Fitting a helical minibinder to a MarR family regulator

A phenylalanine at the end of a helix marks this binding site on a MarR family transcriptional regulator. Beside it lies a glutamate, and a neighboring helical stretch offers prolines, alanines and a valine among charged side chains. The structures and binding effects described here are all computed, not measured.

Target sequence: MITDQTRRRGPLALGGRLRRLSERIDEDARRIYGEFGVAFEQRWWGVMEQLVDQGPSSVSELARALGISQPSVSQTRRSMEAAGLIEARDDPRDARSRRIDLSPQGRALYARLEPVWAAMDRVAVELDAEAADVITTLDRLDAALARSSLYERVRRAIDGAGEPTGPGDGTGG

Starting binder, 64 residues: SLEEVLLEELRDLSEFFNLYYEAARRARESGDGEELRRALAYVYIIRRMIRTLYREYRRERARR

In silico complex, binder last:
Amino acid sequence: MITDQTRRRGPLALGGRLRRLSERIDEDARRIYGEFGVAFEQRWWGVMEQLVDQGPSSVSELARALGISQPSVSQTRRSMEAAGLIEARDDPRDARSRRIDLSPQGRALYARLEPVWAAMDRVAVELDAEAADVITTLDRLDAALARSSLYERVRRAIDGAGEPTGPGDGTGG
Amino acid sequence: SLEEVLLEELRDLSEFFNLYYEAARRARESGDGEELRRALAYVYIIRRMIRTLYREYRRERARR
Repeated sequence: MITDQTRRRGPLALGGRLRRLSERIDEDARRIYGEFGVAFEQRWWGVMEQLVDQGPSSVSELARALGISQPSVSQTRRSMEAAGLIEARDDPRDARSRRIDLSPQGRALYARLEPVWAAMDRVAVELDAEAADVITTLDRLDAALARSSLYERVRRAIDGAGEPTGPGDGTGG
Repeated sequence: SLEEVLLEELRDLSEFFNLYYEAARRARESGDGEELRRALAYVYIIRRMIRTLYREYRRERARR
């Protein structure tokens, strides 16, 4: 129960809540996959989708497409490679950059899991309804941060700490 | 090859299907309604997995 959570406003509380929810969803997804005989991590899904849609991709291309950091993509890549789901390709023109593609095992697993993902999508719709349109709210938050980042917003608040709050505040009135 | 992997996955899923099908039969005989519902739900999902894999297998064969 989060009875006094309203007193904890700010970026850290927001980030912590989002992280906790994501971890709960990932844990439940892992359990579901295991019951169907598959060792699959939910964080792999975005990489698989990009590779199916766009073909072989570099870490930097994946990071841009998924909206996450290159270190996060690299970590996910290594775990998928250990699971045999992707194949690395060398790029002789740039030894520091490698392209990644789905292995035959990765393509087969993608096809195998489509019905599970369809079921999870239906559940997401149900959860969204229970949570009073949380998906739209997340979209709005994403758009707001794209217009002005958390960094820029906090920077302005820090820089403006000694300024008047508005035209009416200076009147004493 | 992708064709060979798809066939291996289809064989694996067929065995998995039979495992849960037999689990459903045993649950029905023992009167364990909760296990029966769970096993049948898994049978239905695995059947859909077989259909998506078989569709991909046919697509891959058609490219030859």

The binder's first helix lays L2, V5 and L6 along target P104 to A108, surrounds target R112 with E9, D12 and L13, and brings F16 to the target phenylalanine, F36. Its second helix covers target E35, F36, A111 and P115. Each design mutates the best sequence so far, called the template.

The modeled complex suggests that Y42R with R48E greatly tightens binding. On the second helix, Y42 hydrogen-bonds to target E35; arginine makes this a salt bridge and still rests on target F36. E48 touches target P115 as R48 did. Charge pairing plausibly helps, though neither mutation is tested alone. Both enter the template.

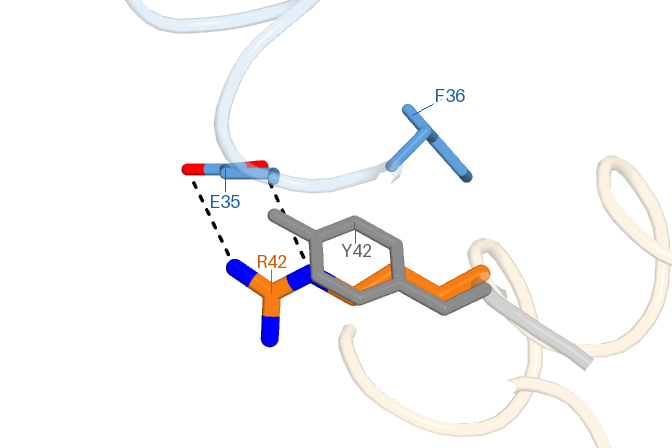
Y42R beside target E35 and F36, with the old side chain gray, the new one orange and target residues blue. Dashes in these pictures mark polar contacts in a single prediction; the text follows the consensus of the predictions, so the two can differ.

Carrying V5N, R42N and T52I, the binder is predicted to bind less well, so the template stands. N5 keeps valine's contacts with target P104 and Q105. N42 loses the salt bridge to target E35, although binder R38 forms one instead. I52 lies against target A111, E114 and P115 but lacks the hydroxyl that bonded to the A111 backbone. Either polar loss might matter.

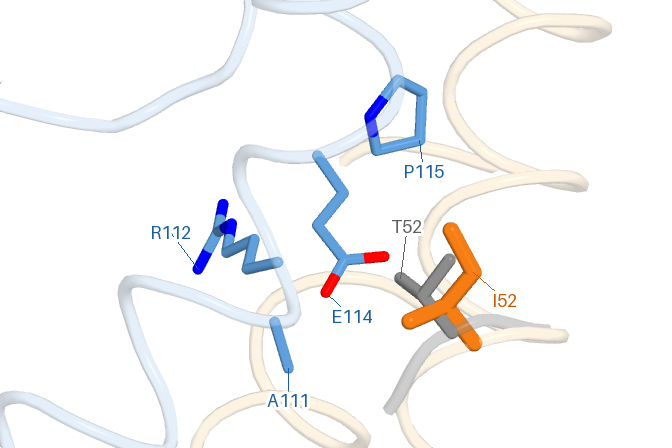
T52I beside target A111, R112, E114 and P115.

With D12E, I46T and T52S, the binder is expected to bind about as before, and none is kept. E12 leaves target R112, T46 leaves target F36, and binder F16 and Y20 also lose their contacts. S52 keeps the bond to the target A111 backbone and adds one to target E114, perhaps offsetting the losses.

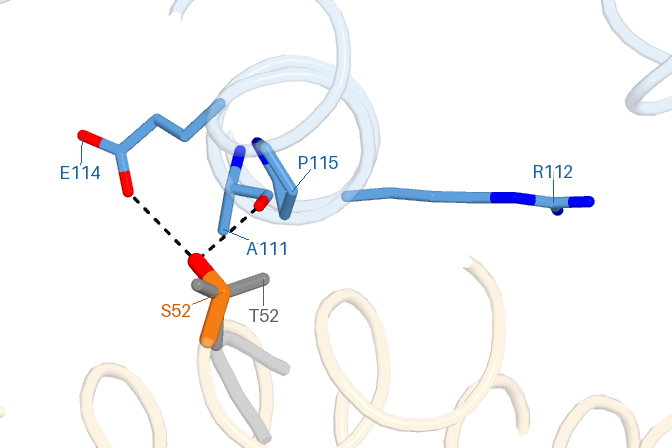
T52S beside target A111, R112, E114 and P115.

V5K and M49D likely make a far poorer binder and are discarded. No reliable bound arrangement emerges, so only the old contacts offer clues. V5 touches target P104 and Q105, while M49 sits centrally against target F36, R112 and P115, where burying a short, charged aspartate would probably be costly.

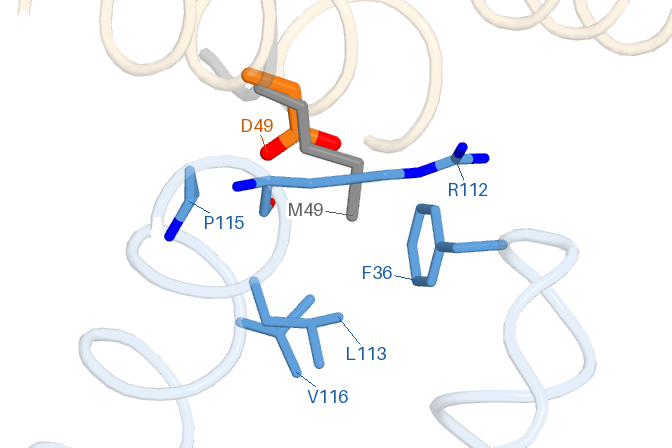
M49D, overlaid on the template's pose, with target F36, R112 and P115.

The predicted effect of D12Y with L53Y is a much looser hold, and the template stays. The binder finds no clear placement. Tyrosine cannot replace D12's salt bridge to target R112, and its ring may be too bulky where L53 meets target A108 and R112.

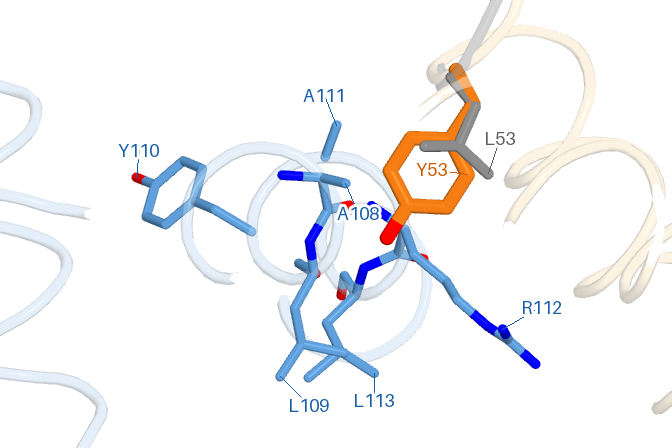
L53Y, overlaid on the template's pose, with target A108, A111 and R112.

For F16L, G33R and I45M, the prediction is improved binding, and all three are carried forward. I45 touched only target F36; the longer, flexible methionine also reaches target P115 and V116, although binder M49 loses P115. L16 keeps target F36 but releases G37, and position 33 stays off the interface. Wider nonpolar coverage is a plausible explanation.

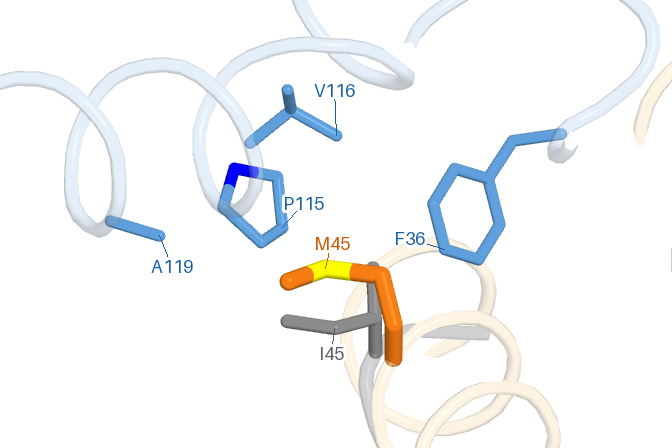
I45M beside target F36, P115, V116 and A119.

Modeling suggests that E9R with L53R greatly loosens binding, so neither is retained. E9 paired with target R112 and L53 leaned against it; arginines here would probably repel it. The binder adopts a different pose, with R9 bridging to target E114 and D121, and R53 to target E49. New salt bridges need not mean a better interface.

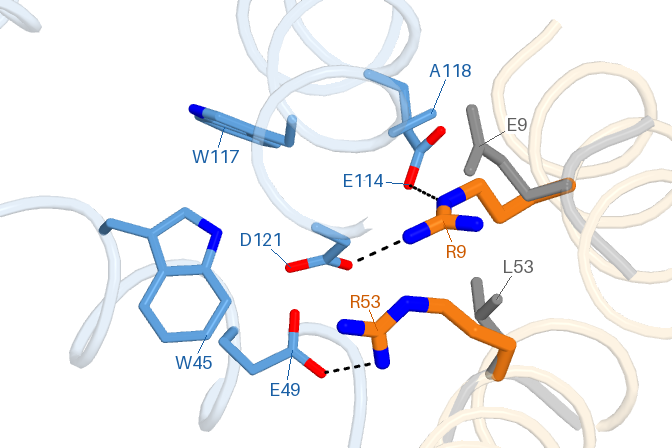
E9R and L53R, with the old binder overlaid on the new pose, near target E49, E114 and D121.

Carrying Y20K and M49E, the binder is severely impaired in predicted binding, and the template holds. Its position on the target becomes uncertain. Y20K removes the tyrosine that hydrogen-bonds to the target E35 backbone, while M49E puts charge where methionine covered target F36. The nearby positive charge of target R112 apparently does not compensate.

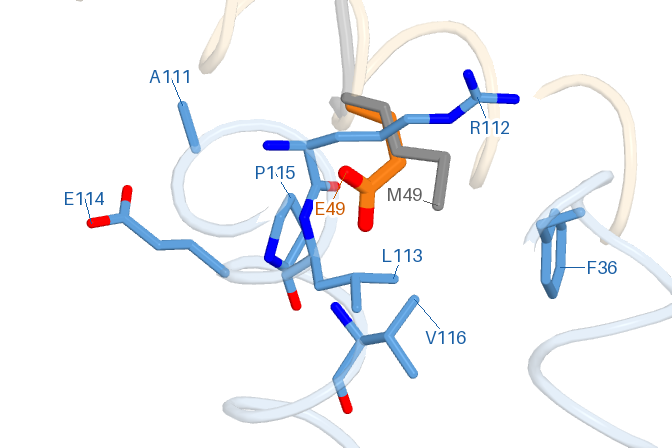
M49E, overlaid on the template's pose, with target F36, R112 and P115.

Once M49F and T52W are introduced, the binder is expected to bind far more loosely, and both are dropped. No dependable complex forms in the model. Large rings on successive turns of the second helix may crowd target A111, R112 and P115, and tryptophan also removes T52's hydrogen-bonding hydroxyl.

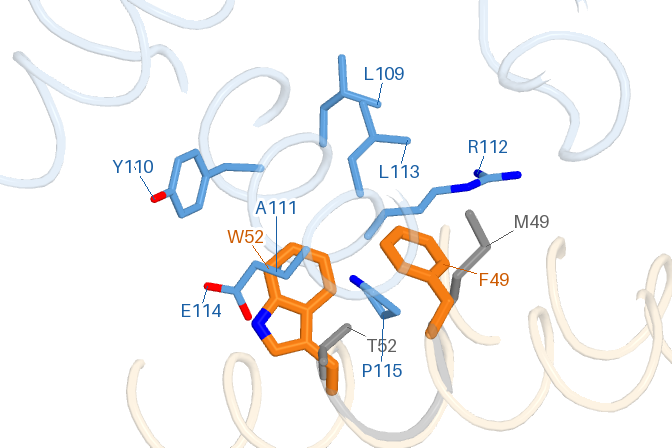
M49F and T52W, overlaid on the template's pose, with target A111, R112 and P115.

V5E with E48F likely gives a much poorer binder and is set aside. The binding mode is unresolved. Glutamate brings length and charge to valine's place against target P104, and phenylalanine replaces an acid with a bulky ring beside target P115. The old contacts do not reveal which matters more.

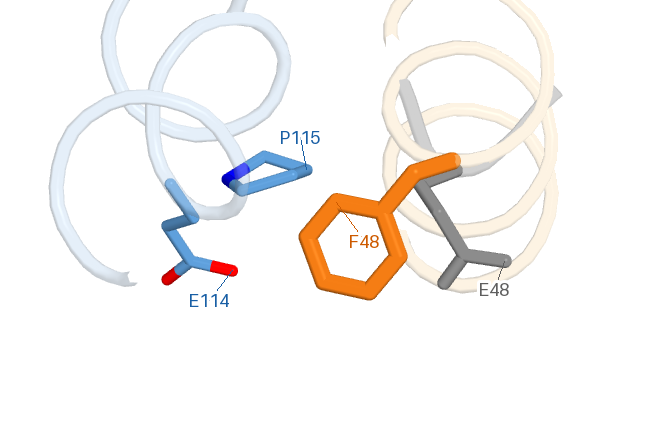
E48F, overlaid on the template's pose, with target E114 and P115.

The computed effect of V5M with R42H is a far looser hold, leaving the template unchanged. The binder has no well-defined seat. Methionine may be too long beside target P104 and Q105, while histidine, shorter than arginine and mostly neutral, is a poor salt-bridge partner for target E35.

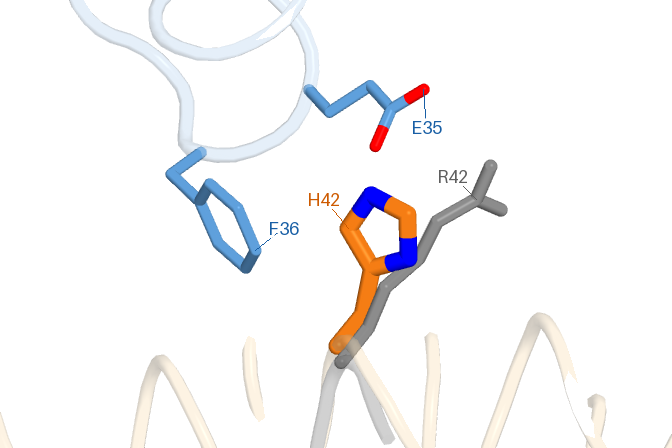
R42H, overlaid on the template's pose, with target E35 and F36.

For E8R and E9L, the prediction is sharply weakened binding, and neither is kept. No convincing pose remains. On the first helix, E8 has no lasting target contact, whereas E9 pairs with target R112. Removing that acid while adding a positive charge next door probably makes this stretch less welcoming to the target's arginine.

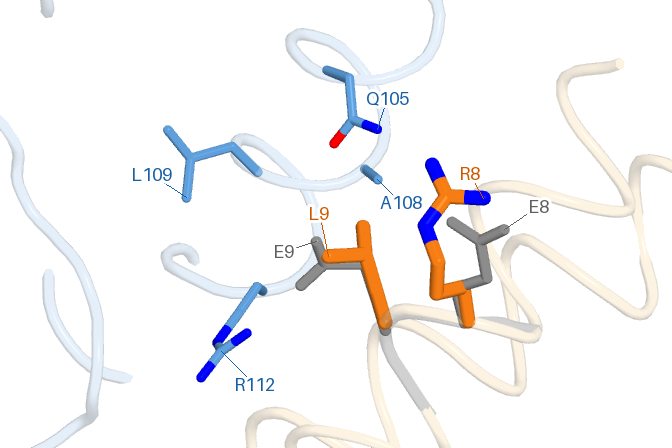
E8R and E9L, overlaid on the template's pose, with target Q105, A108 and R112.

The modeled complex suggests that V5A with L53V tightens binding, and both join the template. A5 keeps target P104 but gives up Q105; V53 keeps target R112 and trades A108 for A111. Binder L2 loses target R107, but E9 gains target A108, and M49 gains target P115 and V116. Smaller side chains may let the helices settle more snugly.

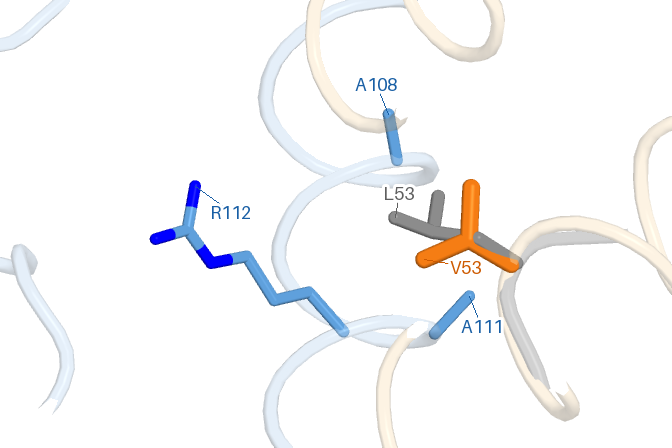
L53V beside target A108, A111 and R112.

Carrying M45Q, E48R and E56V, the binder is predicted to be greatly impaired, so none advances. It cannot be placed reliably. Glutamine puts a polar amide where M45 covered target F36, P115 and V116. E48R reverses a charge beside target P115, and E56V removes one beside target A111. Poorer nonpolar packing and a more positive helix could both contribute.

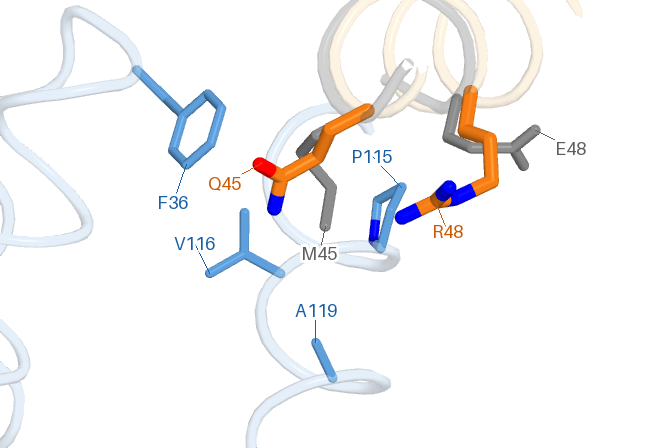
M45Q and E48R, overlaid on the template's pose, with target F36, P115 and V116.

With M49L and R55Y, the binder is expected to bind much more loosely, and the template stays. Its pose is again uncertain. Leucine is nonpolar, but its branched shape may not match methionine's reach across target F36, R112, P115 and V116. Tyrosine also forfeits R55's salt bridge to target E114.

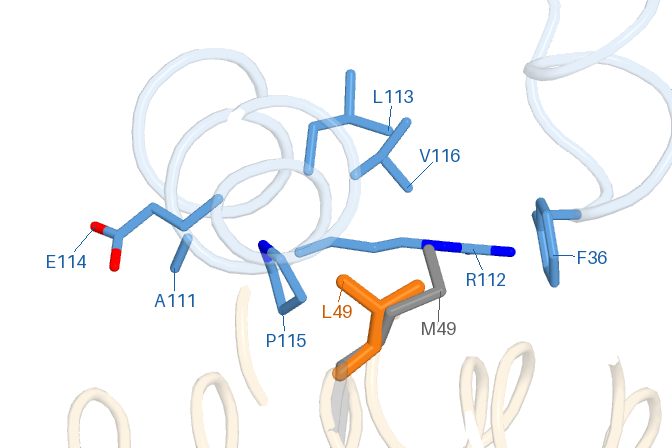
M49L, overlaid on the template's pose, with target F36, R112, P115 and V116.

D12E with T52V is likely on par with the template and is not adopted. D12 only grazes target R112, whereas E12 forms a salt bridge here. V52 loses the bond to the target A111 backbone but nestles against target A111, E114 and P115. The effects may cancel, or both may be small.

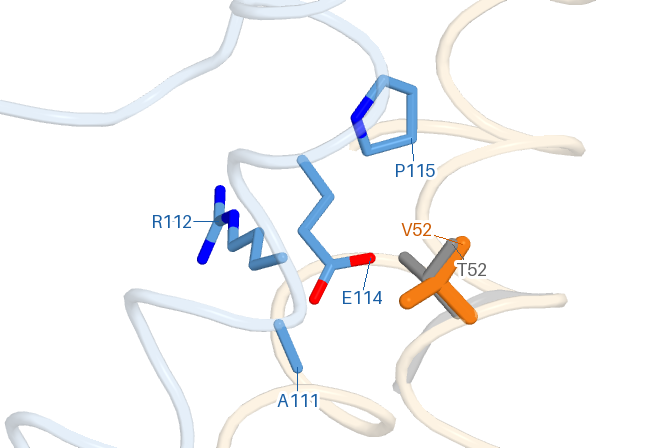
T52V beside target A111, R112, E114 and P115.

The predicted effect of T52S with E56V is a tighter hold, and both are carried forward. S52 preserves threonine's bond to the target A111 backbone and its contact with P115, and adds a hydrogen bond to target E114. V56 touches target A111 as glutamate did, perhaps suiting its methyl group better. Each appeared earlier in a design that brought no gain, so context seems to matter, and neither earns sole credit.

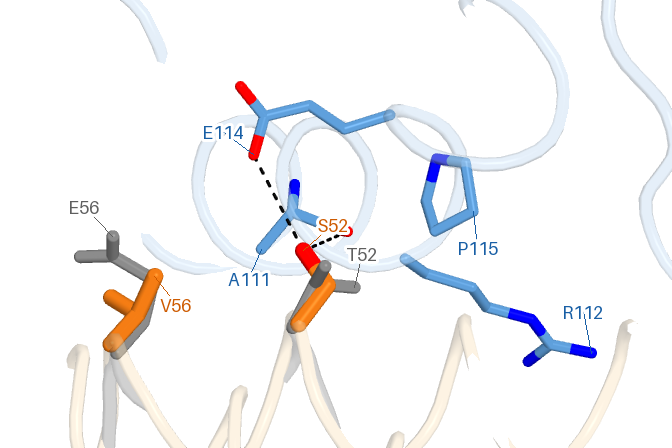
T52S and E56V beside target A111, R112, E114 and P115.

For D12N and L13A, the prediction is much weaker binding, and the template is unchanged. The model cannot settle on a position for the binder. On the first helix, D12 only brushes target R112, while L13 rests against it. Asparagine removes a negative charge near that arginine, and alanine is probably too short to support its long side chain.

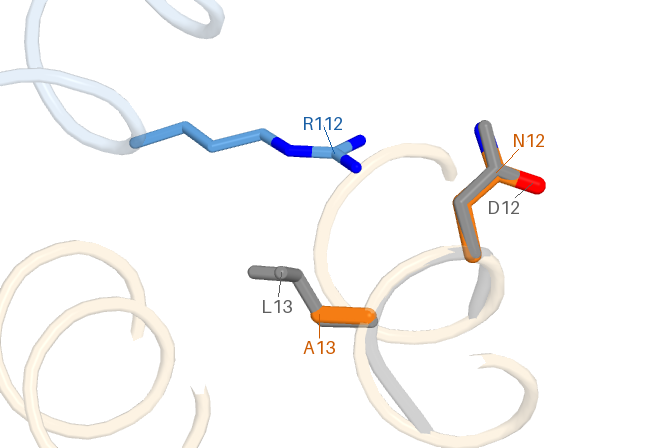
D12N and L13A, overlaid on the template's pose, with target R112.

The design that added T52S and E56V is the best overall, with a well-defined modeled interface and far better predicted binding than the start. It carries V5A, F16L, G33R, Y42R, I45M, R48E, T52S, L53V and E56V.

Final sequence: SLEEALLEELRDLSELFNLYYEAARRARESGDREELRRALARVYMIREMIRSVYRVYRRERARR

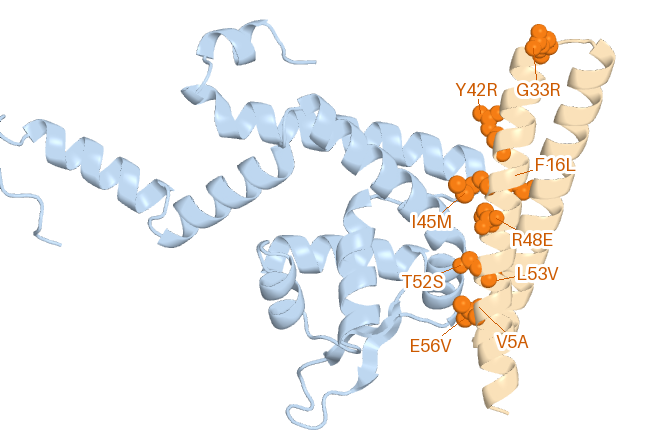
The final complex, with the target pale blue, the binder pale orange and side chains that differ from the start as orange spheres.

Because mutations come in groups, the preferences of single positions are inferences. The predictions favor a nonpolar center, with flexible methionines at binder positions 45 and 49 spanning target F36, P115 and V116, and binder L16 and I46 also covering F36. Around it they favor complementary charges: binder E9 for target R112, R42 for target E35, and R55 for target E114. Binder L13 supports target R112, Y20 bonds to the target E35 backbone, and E48 flanks target P115.

Elsewhere the predictions favor small binder side chains: alanine at 5 against target P104, valines at 53 and 56 against target A111, and serine at 52 to bond with target A111 and E114. They disfavor replacing M49, shortening L13, making position 45 polar, placing bulky residues at 5, 52 or 53, and removing the charges at 9, 42 or 55.